# Nanobody design against a Rieske domain-containing protein

The target is a Rieske domain-containing protein from Actinomycetes.

Target sequence: MAEPLPEQFVAVAAEDELWDGEMASYEIDGSEVLLLRLDGEYRAYNGECPHQSTPLVEGELDGYTLTCRTHEWSFDARTGAGLNPAMARLRRHEVRLSDGCVWVSRSEERGIRS

Starting nanobody, numbered sequentially along the chain: QVQLQESGGGLVQAGGSLRLSCAASGNISGIHYMGWYRQAPGKERELVAGIFDNGVTIYADSVKGRFTISRDNAKNTVYLQMNSLKPEDTAVYYCAVRLRLGGRYRVGKDYWGQGTQVTVSS

Backbone model:
């Protein structure tokens, strides 16, 4: 019989857990998810750098620039768009704030094709 | 390496109370989150209550006002006080723990207890 469907969102952090400019990683369904906070807003991305799967949390968040530790690929942390190389992008997870907690979707968001 | 020791389950009549405990031991660098989940036959596992290391709590709507989660950080132990129990609370209750890995900014997977049966008879 079909397996039970998991909840679509996981509570990963208290809403006041991170300060602006901080990031943390969480393991959801065997996959690493990066949570970061900028300008009072949380954003979540697949936690592995697209280049060689290096955990992004081991990199550096400086202003709006997220830099992977290995080979220093960089991304705009507000959007996930690649800065170097410009063609790269991070896969996004949906974030919701509820009940004093940060909730992150188990699945990556569906992108709009260009 | 984390072991979870659950206790406090059992059989109780509707309207009664039980208190569940779950102690975490082993190589523990810090506990970010402790939670209670339950799974009744034929249903998926659901969150019952959770508590973060800063004291923030969450509860499923079905247990609000009846269940209280708390933790003792010195003992790495989480408790679930279950009052006004109903037959629909019958389930296997699982403790889960998430650890901080290598400092503040990495949180690992859930570690799960073996589960403890709670049976509420009418």
């Amino acid at each position: 019989m079909a397996e039970p469907l998991p909840e679509q969102f996981v509570a990963v952090a208290a809403e006041d857990e991170l300060w602006d400019g901080e990031m943390a990683s969480y393991e959801i369904d065997g996959s690493e998810v990066l949570l970061l906070r900028l300008d009072g807003e949380y954003r979540a991305y697949n936690g592995e750098c697209p280049h060689q799967s290096t955990p992004l949390v081991e990199g550096e968040l400086d202003g709006y620039t997220l830099t992977c530790r290995t080979h220093e690929w960089s991304f705009d942390a507000r959007t996930g768009a690649g800065l170097n190389p410009a063609m790269a992008r991070l896969r996004r997870h949906e974030v919701r704030l509820s009940d004093g907690c940060v909730w992150v979707s188990r699945s990556e968001e569906r992108g709009i094709r260009s | 390496q984390v072991q979870l020791q659950e206790s406090g389950g059992g059989l109780v009549q509707a309207g009664g109370s039980l208190r569940l405990s779950c102690a975490a031991s082993g190589n523990i660098s810090g506990i970010h989150y402790m939670g209670w989940y339950r799974q009744a036959p034929g249903k998926e596992r659901e969150l019952v209550a959770g508590i973060f290391d800063n004291g923030v709590t969450i509860y499923a709507d079905s247990v609000k006002g009846r269940f209280t989660i708390s933790r003792d950080n010195a003992k790495n132990t989480v408790y679930l006080q279950m009052n006004s129990l109903k037959p629909e609370d019958t389930a296997v209750y699982y403790c889960a723990v998430r650890l901080r890995l290598g400092g503040r900014y990495r949180v690992g997977k859930d570690y799960w207890g073996q589960g403890t049966q709670v049976t509420v008879s009418s």

All structures here are predicted, and the binding outcomes are computed from them rather than measured.

## The CDR3 arginines

R100→Q/R106→L is likely a major setback for the starting design. The binder's R100 forms a salt bridge with target E17, while its R106 pairs with target E32 and E58 and rests against V57. With both charges removed, no reliable complex is predicted. These acidic sites probably favor positive partners, though the cost of each mutation is unknown.

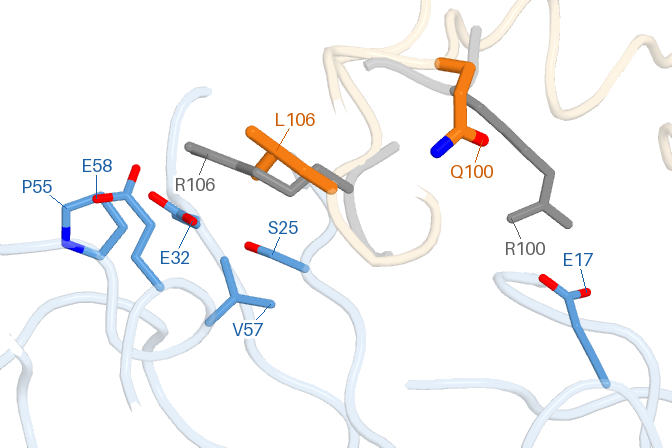
R100→Q/R106→L near target E17, E32, V57 and E58, with old side chains gray, new ones orange and target residues blue. Throughout, dashed lines are the polar contacts of just the one model drawn; the text goes by what most predictions agree on, which may be fewer bonds.

## CDR2 and the hydrophobic patch

F52→W/T57→N, compared with the current lead (still the starting design), is predicted to reduce affinity sharply. Tryptophan covers the same target residues as phenylalanine: A11, V12, A13 and C101. Binder position 57 gives up a glancing contact with target D99, and binder R104 loses its hydrogen bond to the target's E17 backbone. These modest changes do not readily explain so large a drop.

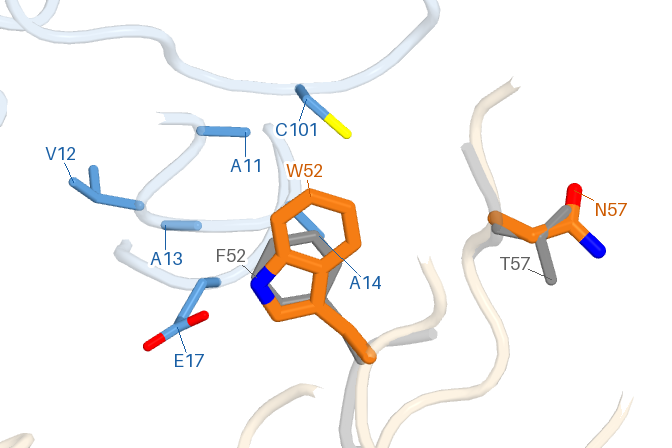
F52→W/T57→N beside target A11, V12, A13 and C101.

Introduced into the current lead, F52→Y/V56→N produces a large predicted loss in binding. Binder V56 normally sits against target A14, next to the patch under binder F52, but this candidate has no dependable placement. Both mutations add polar groups, which may suit this nonpolar surface poorly.

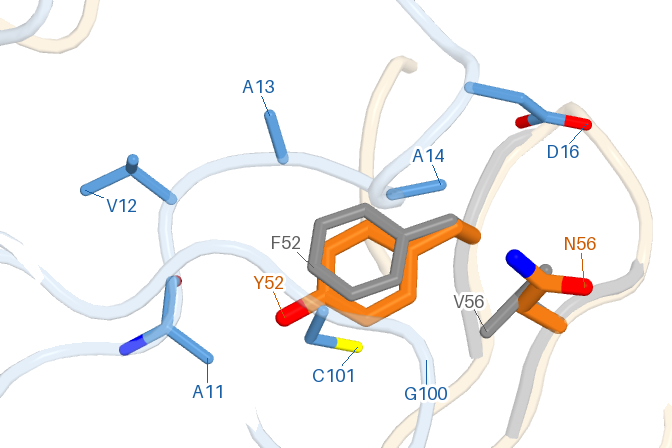
F52→Y/V56→N laid onto the lead's pose, near target A11 to A14 and C101.

F52→Y/I58→D is likely a severe setback. In the current lead, I58 lies against target C101 and W103; the candidate cannot be docked with confidence. Burying a carboxylate there could be costly, but its effect cannot be separated from the tyrosine's.

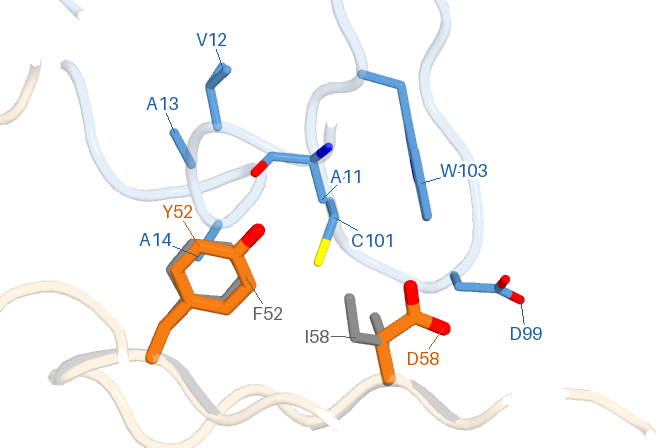
F52→Y/I58→D laid onto the lead's pose, near target A13, C101 and W103.

Compared with the current lead, I58→R/R106→S is predicted to weaken affinity greatly. It puts a charge at the hydrophobic contact with target C101 and W103 and removes the arginine that pairs with target E32 and E58. Either change could explain why no convincing complex emerges.

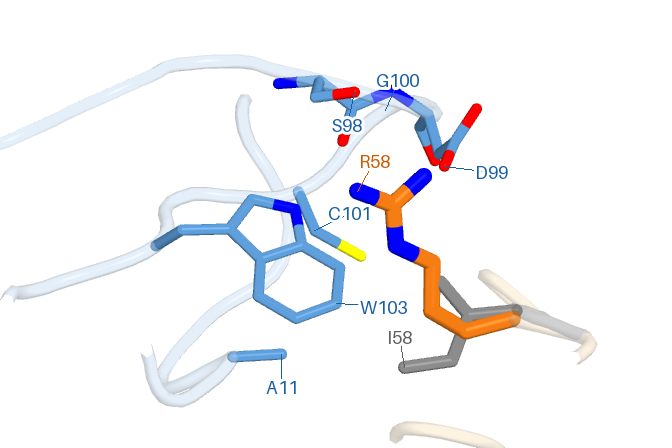
I58→R laid onto the lead's pose, near target D99, C101 and W103.

## CDR3 along the target strand

In the current lead, Y105→N/V107→I produces a predicted gain in binding, and both mutations carry forward. Binder N105 gives up the tyrosine's contacts with target L18 and E22, keeps those with A24 and S25, and hydrogen-bonds to the M23 backbone. Binder I107 retains valine's packing against target Y26 and its backbone bond with S25, adding another with E27. Meanwhile, binder R104 leaves target E17 and E22 for the G59 backbone. Longer strand pairing plausibly helps, although neither mutation is tested alone.

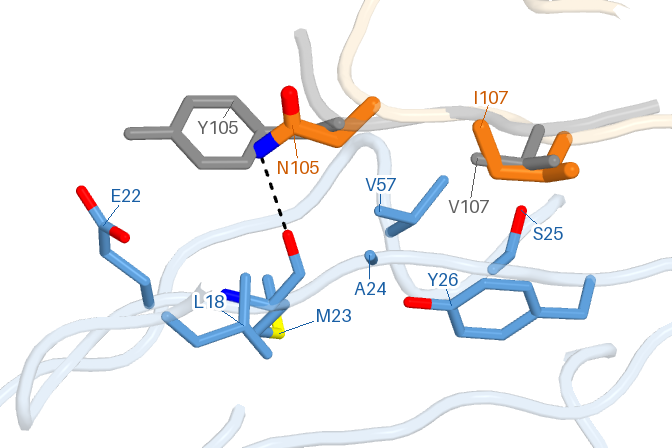
Y105→N/V107→I alongside target E22 to Y26.

S29→F/K109→P is likely a large step backward. Binder S29 has no persistent target contact, whereas binder K109 leans on target E27. The candidate finds no reliable binding position. Proline may distort CDR3 next to the paired strand, though a bulky residue in CDR1 could also contribute.

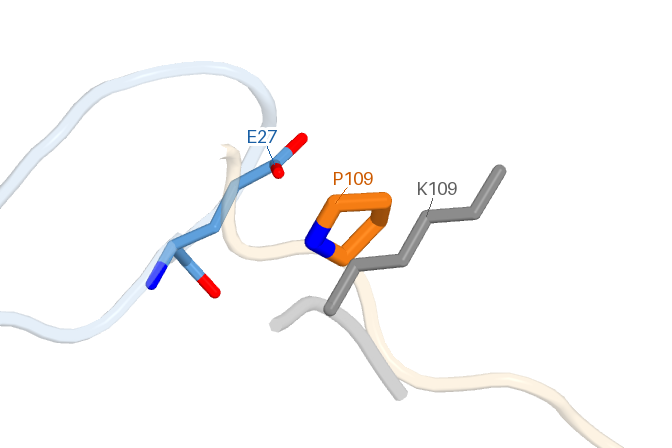
K109→P laid onto the lead's pose, beside target E27.

## The hydrophobic patch and the strand backbones

F52→V, set against the current lead, is predicted to reduce affinity steeply. The ring that spans target A11, V12, A13 and C101 is gone, and the modelled complex becomes uncertain. This mutation isolates position 52 and suggests that hydrophobicity is not enough: valine is probably too short to cover the patch.

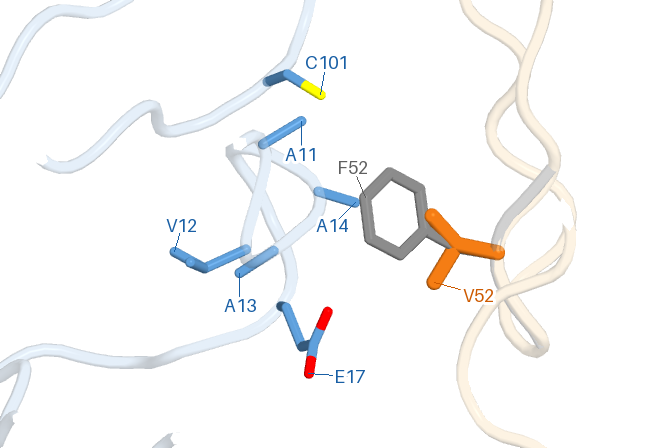
F52→V laid onto the lead's pose, facing target A11 to A13 and C101.

Adding R98→Y/I107→T to the current lead produces a heavy loss in computed binding. Binder R98 donates a hydrogen bond to the target's A11 backbone, and binder I107 lies against target Y26. Tyrosine may not reproduce that bond, and threonine offers less nonpolar surface, but there is no trustworthy structure to check either idea against.

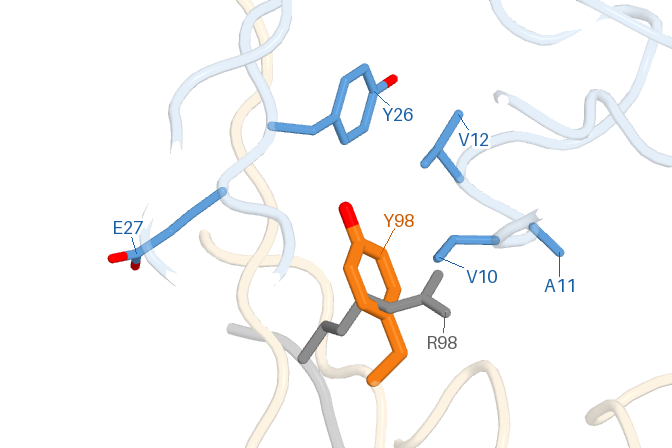
R98→Y near target V10, A11, V12 and Y26.

F52→D is likely a major setback. The ring's packing against target A11 to A13 and C101 gives way to no well-defined complex. Aspartate is short and charged, so it would presumably shed water here with little in return.

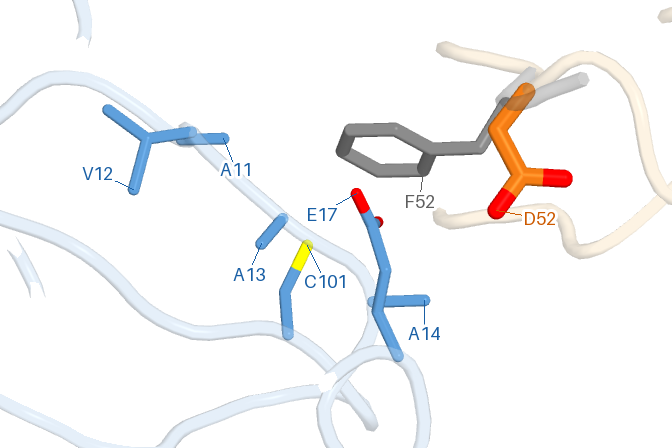
F52→D laid onto the lead's pose, facing target A11 to A13 and C101.

Relative to the current lead, F52→L/R104→D is predicted to lower affinity substantially. Leucine lacks the flat ring that covers the patch, and aspartate cannot donate hydrogen bonds as arginine can to the backbone of target E58 and G59. The candidate's placement is unresolved, and either mutation may be responsible.

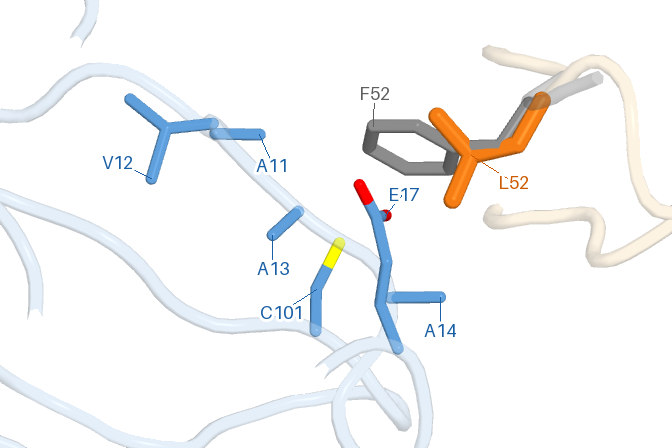
F52→L laid onto the lead's pose, near target A11 to A13 and C101.

Introduced into the current lead, I107→P produces a large predicted loss in binding. The isoleucine pairs backbone to backbone with target S25 and E27. Proline has no amide hydrogen and fits poorly within a strand, which probably explains why no credible complex forms.

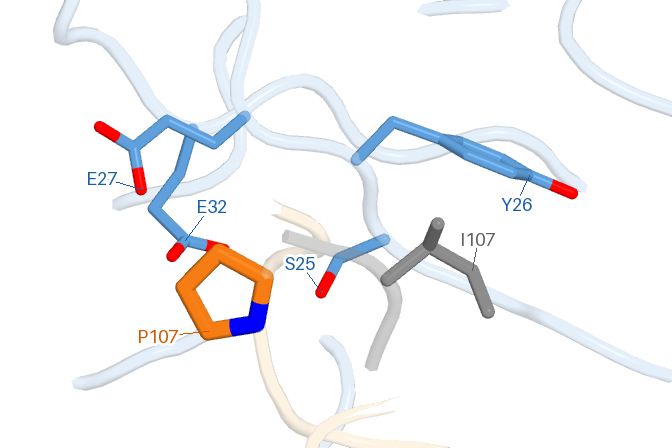
I107→P laid onto the lead's pose, beside target S25, Y26 and E27.

## The acidic edges

N54→D/R104→K is likely a setback. Binder position 54 trades its hydrogen bond with target D16 for a faint contact with A14, perhaps because the carboxylates repel. Binder K104 has no lasting target contact, whereas arginine reaches the backbone of target E58 and G59. How much each loss matters is unclear.

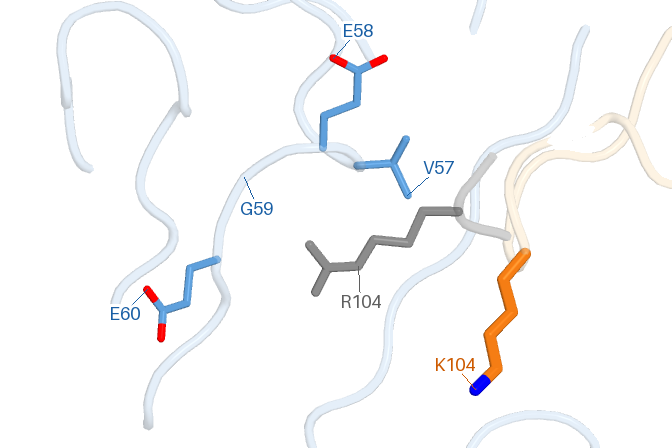
R104→K near target V57, E58, G59 and E60.

K109→D, compared with the current lead, is predicted to enhance affinity, and it is kept. Lysine only rests against target E27; aspartate also touches I28 and hydrogen-bonds to the backbone of D29 and G30. A short carboxylate is well suited to accepting bonds from a loop's amides. That apparently outweighs both the nearby negative charges of target E27 and D29 and the loss of hydrogen bonds from binder N54 to target D16 and binder R104 to target G59.

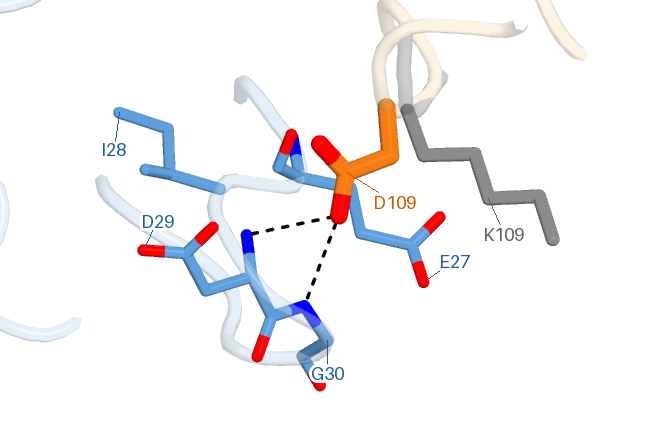
K109→D beside target E27, I28, D29 and G30.

In this new lead, R98→Y/D109→E produces a steep fall in predicted binding. The original residues bond to the target backbone at A11 and at D29 and G30, and the candidate has no reliable placement. Glutamate may be too long for the loop, but R98→Y also appears in an earlier large loss and could account for this one alone.

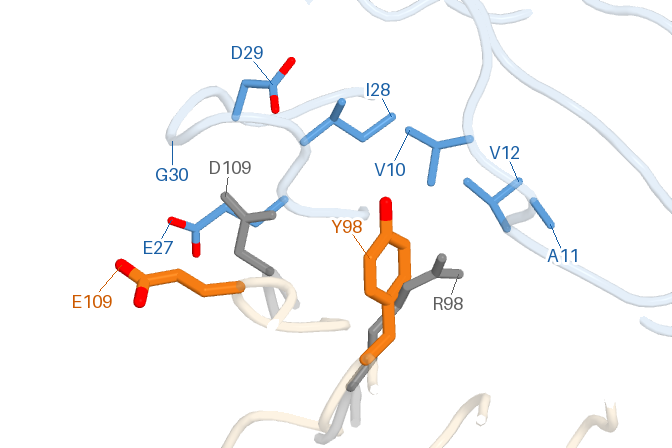
R98→Y/D109→E near target A11 and E27 to G30.

## Side-chain packing in CDR2 and CDR3

I58→L/N105→Y is likely an improvement, and the candidate becomes the current lead. Leucine keeps isoleucine's contacts with target C101 and W103 but not with D99. The restored tyrosine hydrogen-bonds to target E22 in place of the M23 backbone, preserving the contacts with A24 and S25. Either mutation may supply the gain, but the result suggests that binder N105 is dispensable.

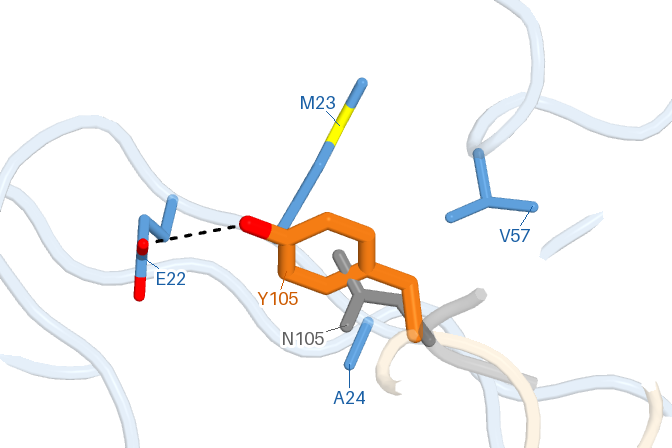
N105→Y near target E22, M23, A24 and V57.

V56→N, compared with the current lead, is predicted to reduce affinity. Both side chains sit against target A14, so the contacts alone do not explain the difference. A polar amide may simply be a poorer partner for alanine's methyl group.

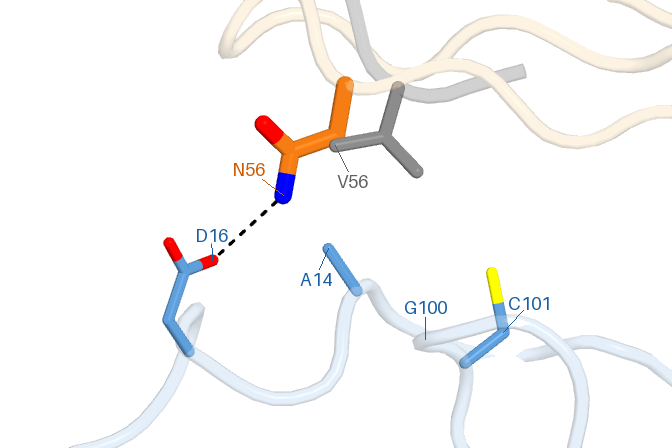
V56→N near target A14, D16, G100 and C101.

## The whole interface

The best design carries I58→L/V107→I/K109→D, with Y105 restored, and is predicted to bind far better than the starting nanobody through a confidently modelled interface.

Final sequence: QVQLQESGGGLVQAGGSLRLSCAASGNISGIHYMGWYRQAPGKERELVAGIFDNGVTLYADSVKGRFTISRDNAKNTVYLQMNSLKPEDTAVYYCAVRLRLGGRYRIGDDYWGQGTQVTVSS

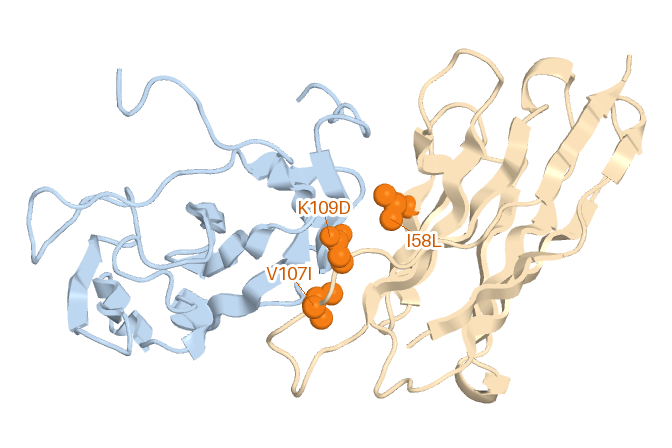
The final complex, with the target pale blue, the binder pale orange and the side chains of I58→L/V107→I/K109→D as orange spheres.

The predictions favor a nonpolar CDR2 face over target A11 to A14, C101 and W103: phenylalanine at binder position 52, valine at 56, and leucine or isoleucine at 58. Every candidate replacing F52 fares far worse, although only valine and aspartate are tested alone.

In CDR3, they favor a backbone that pairs with target S25 and E27, with binder Y105 against target A24, binder I107 against target Y26, and an aspartate at 109 reaching the backbone of target D29 and G30. The best design also keeps its arginines at 98, 100, 104 and 106, facing the target's A11 backbone, E17, E22 and E58 respectively, though the evidence for them comes only from paired mutations.

The predictions argue against proline in the paired strand, polar or charged side chains on the hydrophobic patch, and removal of the CDR3 arginines. Negative charge near this acidic target can still be favorable where backbone hydrogen bonds are available to it.